# Shaping a minibinder against a DUF4304 protein

The target is a DUF4304 domain-containing protein from Bacilli, or possibly one domain of it: MASERDEMIKALKMILIPLLREKGFKGSFPHFRRKLTNRIDLISFFFDRYGGGFTVEIGASPSNGFTIKGGPHIPPNKVNTTHHVPQTWLEPFEGHDSFRYDEEPVPDDIYEKLAYEVVSLLPKAEEWWNSDKIARIIEKKTKQQGYINFD

The starting design is a helical minibinder of 94 residues: MEEELREIAEYLIRRLRRWGGYFGDMSAEEEKKFEEVEKLLKNPGGFEKAEELFKELYKQQRKDINDDDIKEFYDEEFEEMEEFFEEMKKLKKQ

Predicted starting complex, target first:
Amino acid sequence: MASERDEMIKALKMILIPLLREKGFKGSFPHFRRKLTNRIDLISFFFDRYGGGFTVEIGASPSNGFTIKGGPHIPPNKVNTTHHVPQTWLEPFEGHDSFRYDEEPVPDDIYEKLAYEVVSLLPKAEEWWNSDKIARIIEKKTKQQGYINFD
Amino acid sequence: MEEELREIAEYLIRRLRRWGGYFGDMSAEEEKKFEEVEKLLKNPGGFEKAEELFKELYKQQRKDINDDDIKEFYDEEFEEMEEFFEEMKKLKKQ
Repeated sequence: MASERDEMIKALKMILIPLLREKGFKGSFPHFRRKLTNRIDLISFFFDRYGGGFTVEIGASPSNGFTIKGGPHIPPNKVNTTHHVPQTWLEPFEGHDSFRYDEEPVPDDIYEKLAYEVVSLLPKAEEWWNSDKIARIIEKKTKQQGYINFD
Repeated sequence: MEEELREIAEYLIRRLRRWGGYFGDMSAEEEKKFEEVEKLLKNPGGFEKAEELFKELYKQQRKDINDDDIKEFYDEEFEEMEEFFEEMKKLKKQ
């Protein structure tokens, strides 16, 4: 039972993470960051509280990180999708945000299958990160923080 | 100041809910502790007890983590949350 999560993590690390690194992502499981000129692209992995599945969240941050009002500054190399950033979930099916490895019958290769399924959704993540909506949100948030970051 | 305390508390509650979902296999005891921490954070007088319960929860969940990358992340998250608890204490004193 406890090994299912470990097996799923192992499959993600073997199959998905190398592709993320090829795309310019850095960091370590469960949070990865791709720093660009105007933004940081974020992807994170969260496991179901009661086991049996995981979710993949994608997000975006201003390139200098951000400061929570009244709180500490979150630097670019530590920002992740749990911070106050625009975010969404990759959906294995429309309206579903969970990749399940507990639905019977469970194939012997379920963990690899789910890792490849996440790979197949990376183009949708790229569309989301590159969307005009995200660009506007990040530009607005960058201006709000620009007072600290003057030349 | 009252608004700033509320905003930080809301952020802490959001972070705590994500913690409960990070690594799975939450026990009934751990679930109760998460719920109690959330209740305590809604009231400025509850911050010290909330931090105490949060530290207990961290120790309990930390024992079950096998992956080295996740261990490092969990320890970093704990330190970050402690920083927010310290900020809450400073603002309460003002």

The site combines a target helix (R5, D6, I9, K13), strand residues (H31, F46, F47, E57, I68, P72) and loops around F29, R49, G70 and T82. The binder covers it mainly with helix 1, the following loop and helix 4. All structures and outcomes here are computed, and none has been checked by experiment. Each step edits the incumbent, the best design so far.

## The loop after helix 1 and its neighbors

Step 1 changes D to N at position 25 and F to L at position 73, and is expected to reduce affinity. In the incumbent, loop residue D25 makes a backbone hydrogen bond with target R49, while F73 on helix 4 lies against target P30 and H31. The edits remove a charge and an aromatic ring, but the variant cannot be placed reliably, so its contacts are unknown.

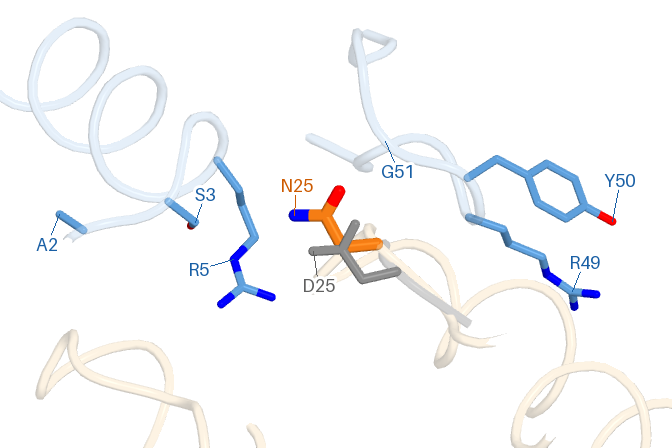
D to N at position 25 near target R5, R49 and Y50, with the old side chain gray, the new one orange and target residues blue. Only one of the repeated predictions is pictured each time, with dashes for its possible hydrogen bonds; some don't hold up in repeat predictions, and the text doesn't count them.

Step 2, Y to M at position 11 and E to Q at position 31, scores level with the incumbent, which stays. On helix 1, M11 keeps the tyrosine's contact with target I68 and trades H83 for H84. On helix 2, neutral Q31 gives up the salt bridge to target R49 and only grazes Y50. The binder's loop also loses backbone bonds to R49, perhaps offset by new contacts from binder G21 and Y22.

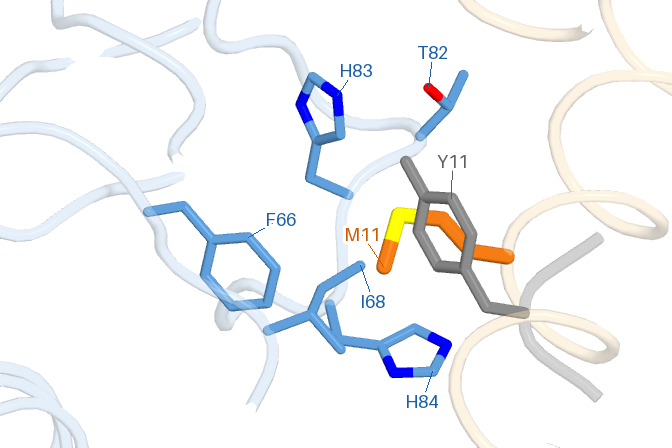
Y to M at position 11, beside target I68, H83 and H84.

Step 3 makes four edits: Y to N at position 11, R to K at 18, M to Y at 26 and F to N at 73. The calculation strongly disfavors them and finds no dependable binding mode. Small polar side chains replace the rings that covered target I68 and P30, a plausible cost. However, the residues facing target E57 (position 18) and R49 (position 26) change too.

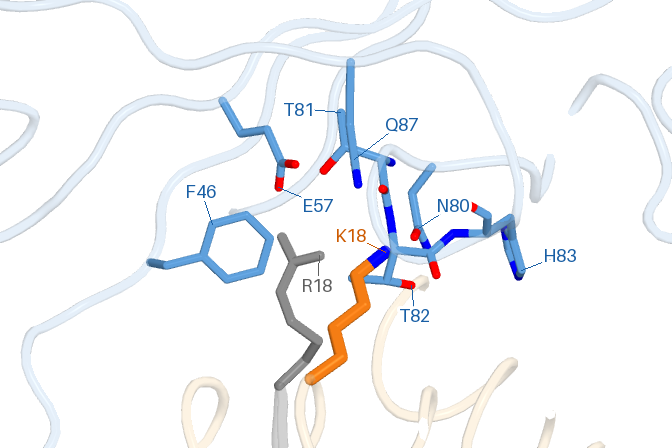
R to K at position 18, laid onto the earlier design's pose near target F46, E57 and T82.

## Helix 4 and the contacts around it

Step 4 pairs F to H at position 23 with F to S at position 84, and is predicted to destabilize the complex. Binder F23 bonds to target R5 through its backbone, whereas F84 on helix 4 rests its ring on target I68 and P72. Serine is too small to cover that greasy patch, though the variant's uncertain placement leaves this an inference.

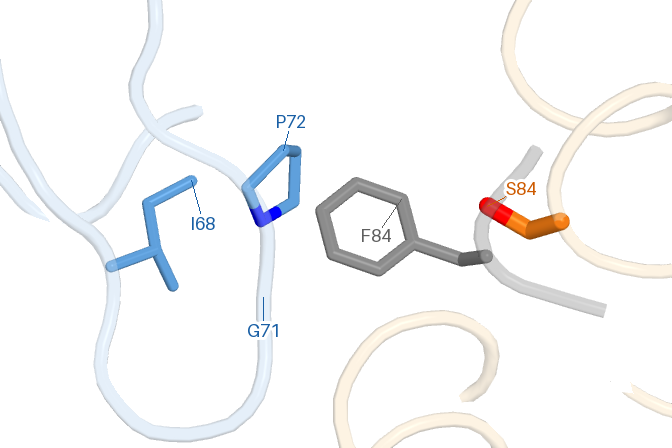
F to S at position 84, opposite target I68 and P72.

Step 5 introduces M to A at position 26, I to P at 70, F to E at 73 and E to F at 87. The set is expected to hurt, and yields no trustworthy pose. Binder I70 had touched target I9 and F29, and proline there could distort helix 4. The edits also strip side chains from target R49 and P30, and add bulk where binder E87 only brushed target G70.

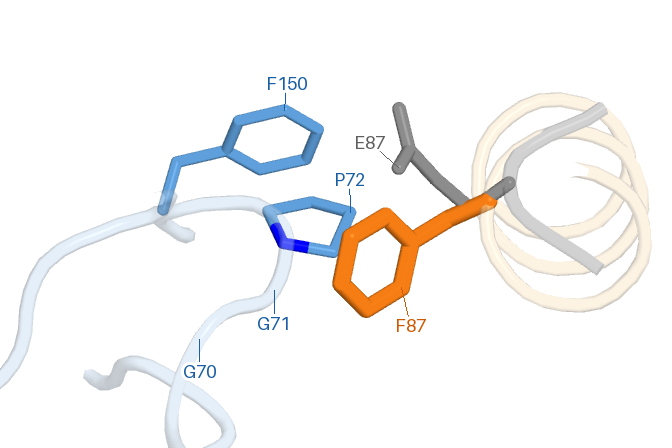
E to F at position 87, near target G70, G71 and P72.

Step 6 tries F to H at position 23 again, now with D to N at position 69, and scores below the incumbent. Binder D69 sits against target S28 and F29 and forms a salt bridge with K13, which neutral asparagine cannot do. The new pose is unresolved, and the histidine, shared with step 4, could also be responsible.

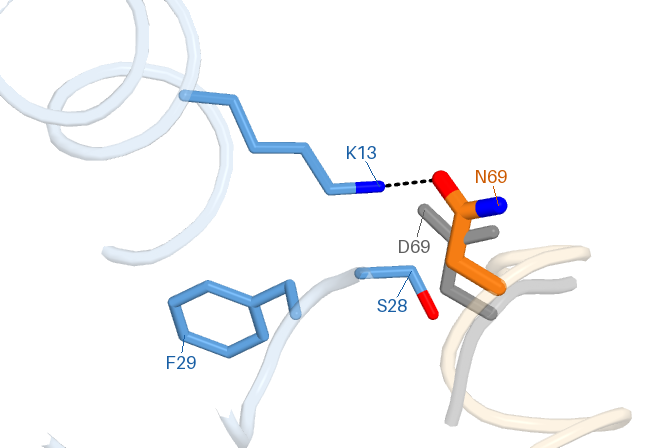
D to N at position 69, beside target K13, S28 and F29.

Step 7 combines Y to E at position 11, E to D at 31, D to L at 64 and E to M at 80, and is expected to reduce affinity sharply. No reliable complex emerges. The edits put a charge where a ring met target I68, shorten the acid that reached target R49, and remove the one bonded to target H83. Binder D64 had only skimmed target R5.

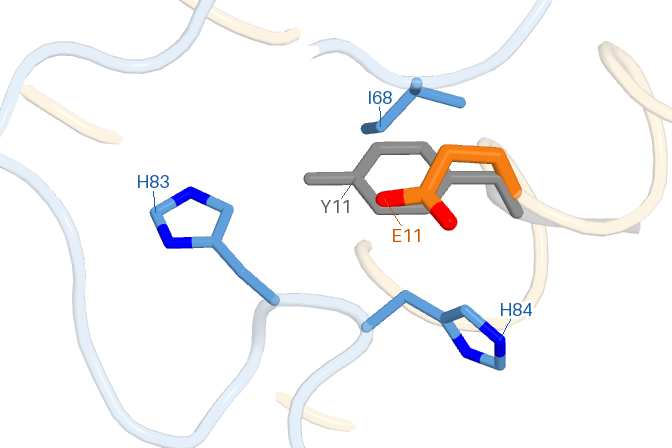
Y to E at position 11, laid onto the earlier design's pose near target I68, H83 and H84.

## Along helix 1

Step 8 changes Y to Q at position 11, R to Y at 18, Y to S at 22 and D to P at 25. The calculation disfavors the result and leaves its placement uncertain. Binder R18 and Y22 had both leaned on target F46 and T82, with R18 also pairing with E57. Losing that charge and the rings at 11 and 22 may weaken the whole face of helix 1.

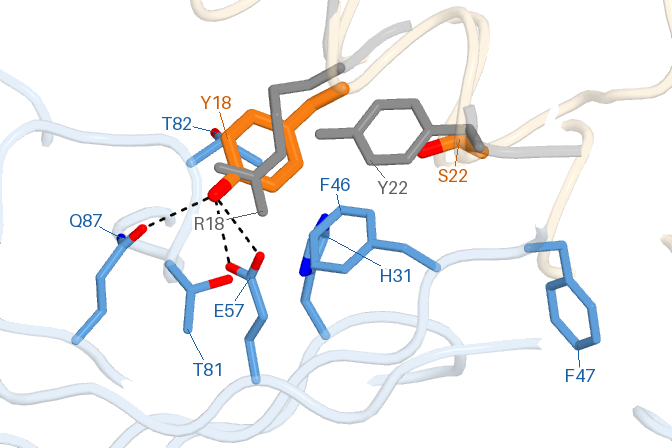
R to Y at position 18 and Y to S at position 22, near target F46, E57 and T82.

Step 9, R to F at position 15 and R to W at position 18, is predicted to destabilize the complex. The arginines had supplied a hydrogen bond to target H83 and the salt bridge to E57, respectively. Bulky uncharged rings may suit this polar patch poorly, but there is no credible pose to confirm it.

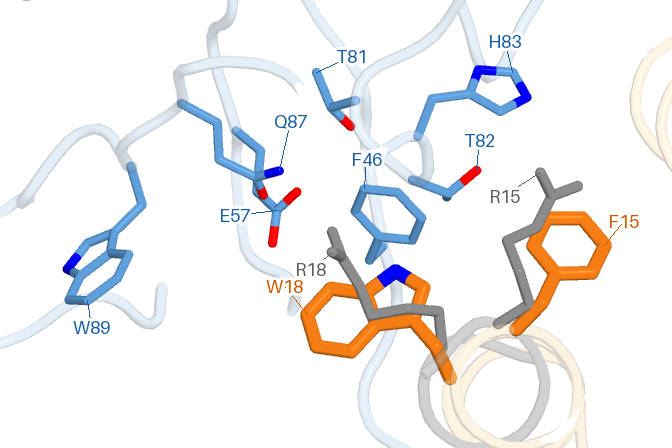
R to F at position 15 and R to W at position 18, near target E57, T82 and H83.

Step 10 brings R to M at position 15 and D to P at position 25, and is expected to leave affinity about the same, so the incumbent stays. Binder M15 lets go of target T82 and H83, while P25 exchanges the backbone bond to target R49 for contact with Y50. Binder R18 loses its bridge to E57 but gains a hydrogen bond to T82. Some rearrangement here appears tolerable.

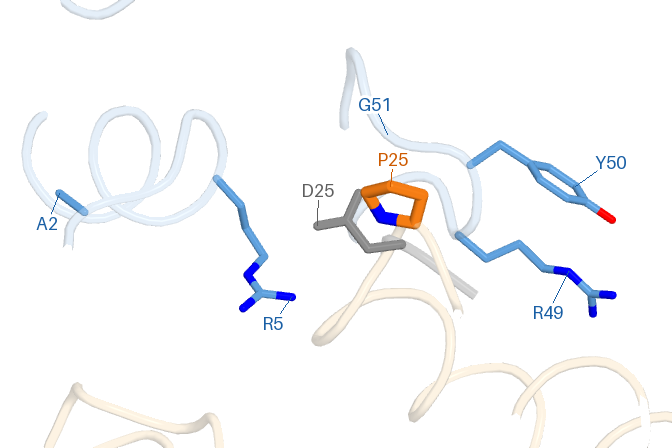
D to P at position 25, beside target R49, Y50 and G51.

Step 11 makes I to L at position 8 and F to K at position 23. The pair is expected to enhance affinity and becomes the incumbent. Binder L8 drops the contact with target G70, and K23 keeps the backbone bond to target R5, so neither directly explains the gain. It may come from nearby binder D25, which adds hydrogen bonds to the backbone of target D48 and G51.

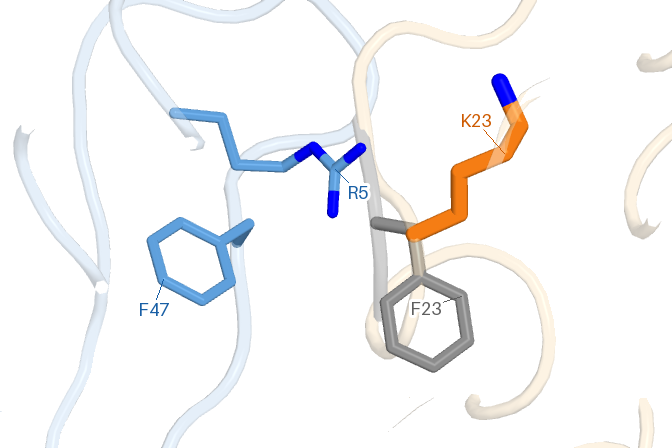
F to K at position 23, near target R5 and F47.

Step 12, Y to F at position 22 and L to F at position 91, scores below this new incumbent. Binder F22 still touches target F46, and F91 on helix 4 only grazes target G70, as the leucine did. The missing hydroxyl may matter, but the contacts do not account for the drop.

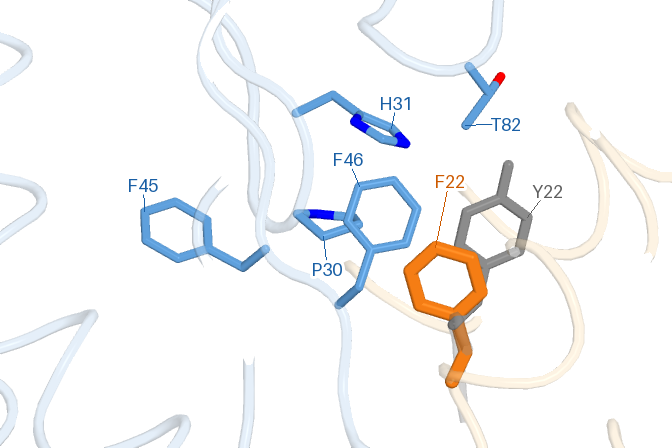
Y to F at position 22, among target P30, H31 and F46.

## Where helices 1 and 4 meet the target

Step 13 combines I to P at position 65 with F to Y at position 84, and is strongly disfavored by the calculation. Binder I65 had no lasting target contact, but proline could reshape the loop before helix 4. Tyrosine adds a polar hydroxyl to the ring facing target I68 and P72. With no dependable pose, either edit remains suspect.

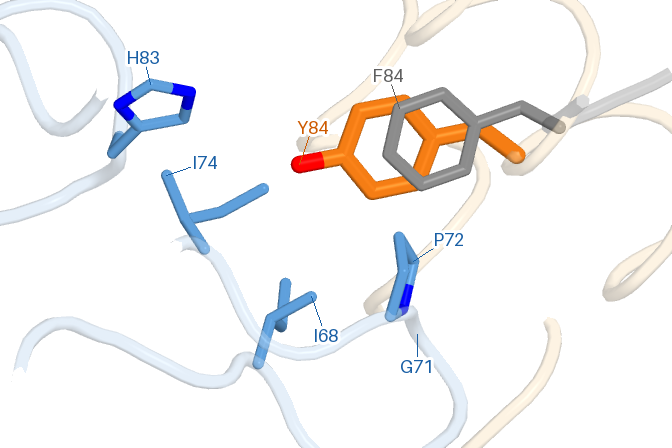
F to Y at position 84, opposite target I68, P72 and I74.

Step 14 makes R to F at position 14, R to M at 15, R to K at 18 and E to N at 87. These are predicted to stabilize the complex, and all are carried forward. Binder R14 had no stable contact in the incumbent, whereas F14 spreads over target T82, H83 and H84. Binder K18 retains the E57 salt bridge and adds hydrogen bonds to target Q87 and the T81 backbone. Binder N87 newly bonds to the backbone of target G70, while M15 stays peripheral. The same lysine appeared in step 3, so its companions seem to matter.

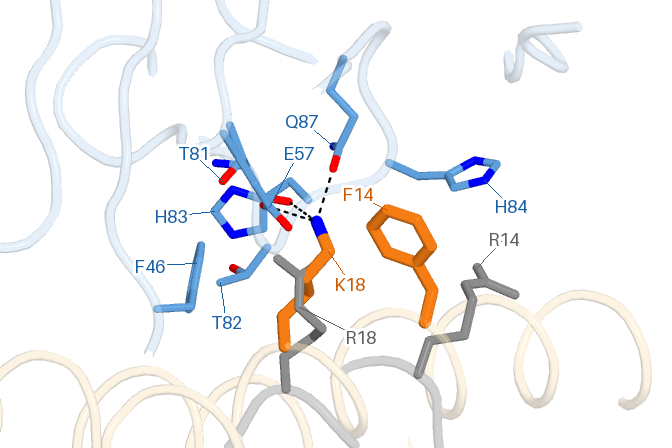
R to F at position 14 and R to K at position 18, near target E57, T81, T82, H83, H84 and Q87.

Step 15 tries E to L at position 4, E to M at 7, K to R at 18 and M to W at 26, and is expected to hurt badly. Binder L4 loses the glutamate's salt bridge to target K69. Binder R18 still reaches E57 and Q87 but no longer bonds to the T81 backbone. Position 7 stays out of contact, and W26 holds target R49 as methionine did. The lost polar links may contribute, though no edit is isolated.

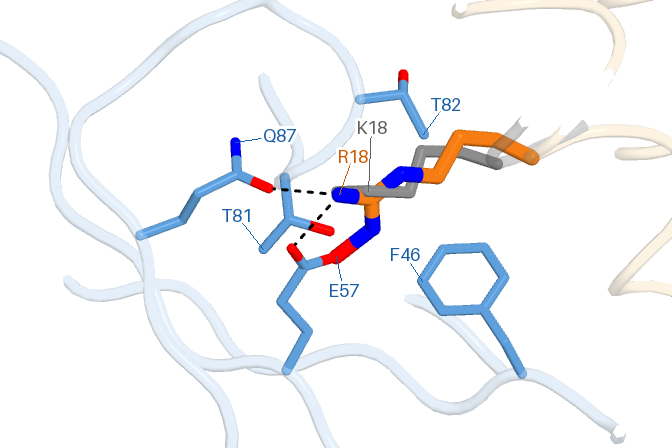
K to R at position 18, near target E57, T81 and Q87.

Step 16, I to M at position 70 and F to Q at position 73, is expected to enhance affinity greatly, and both edits are kept. Binder M70 preserves contact with target I9 and F29, extends to F47 and gains a backbone hydrogen bond with F29. Binder Q73 stays on target P30 and H31 but releases S28 and F29. The longer, flexible methionine may seat helix 4 better, although the credit belongs to the pair.

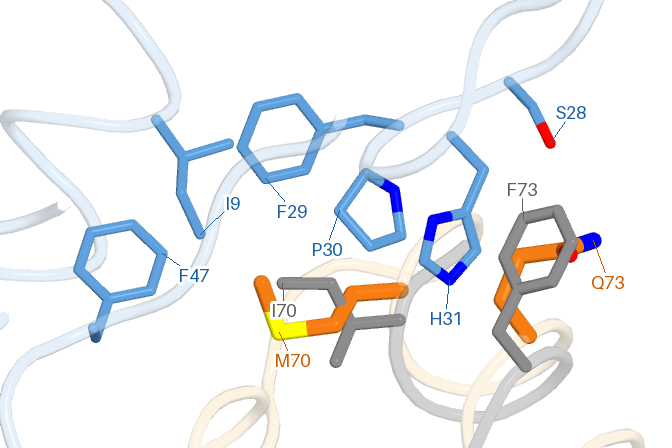
I to M at position 70 and F to Q at position 73, against target I9, F29, P30, H31 and F47.

## What this target asks of a binder

The best design carries the edits from steps 11, 14 and 16, and scores far above the start, with a confidently predicted interface: MEEELRELAEYLIFMLRKWGGYKGDMSAEEEKKFEEVEKLLKNPGGFEKAEELFKELYKQQRKDINDDDMKEQYDEEFEEMEEFFENMKKLKKQ

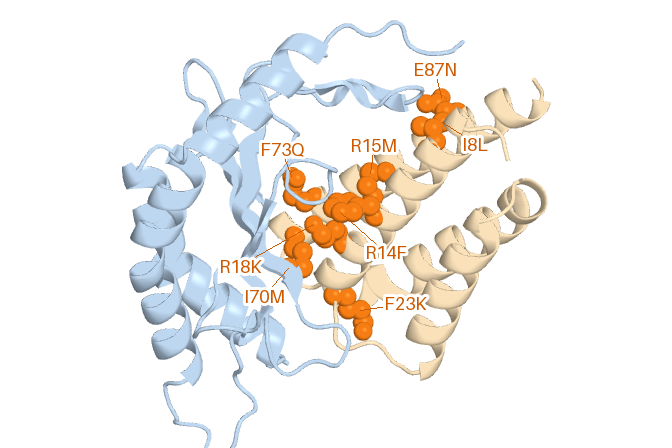
The final complex, with the target pale blue, the binder pale orange and side chains that differ from the start as orange spheres.

The predictions favor nonpolar cover at several patches: methionine at binder position 70 for target I9, F29 and F47, phenylalanine at 84 for I68 and P72, and phenylalanine at 14 for T82 to H84. Position 11 suits tyrosine and appears to tolerate methionine. At target P30 and H31, the favored design uses tyrosine at 22 and glutamine at 73, so a ring at 73 is not essential.

Polar contacts complete the predicted interface. Lysine at 18 serves target E57, T81 and Q87, aspartates at 67 and 69 pair with K13, and glutamates at 77 and 80 bond to T82 and H83. The binder's backbone from 21 to 26 fastens onto target R5 and F47 to R49.

The calculation disfavors variants with polar replacements at 11 or 84, aromatics at 18, histidine at 23, proline at 65 or 70, or a lost acid at 4 or 69. Each came with other edits, so these are cautions rather than isolated effects.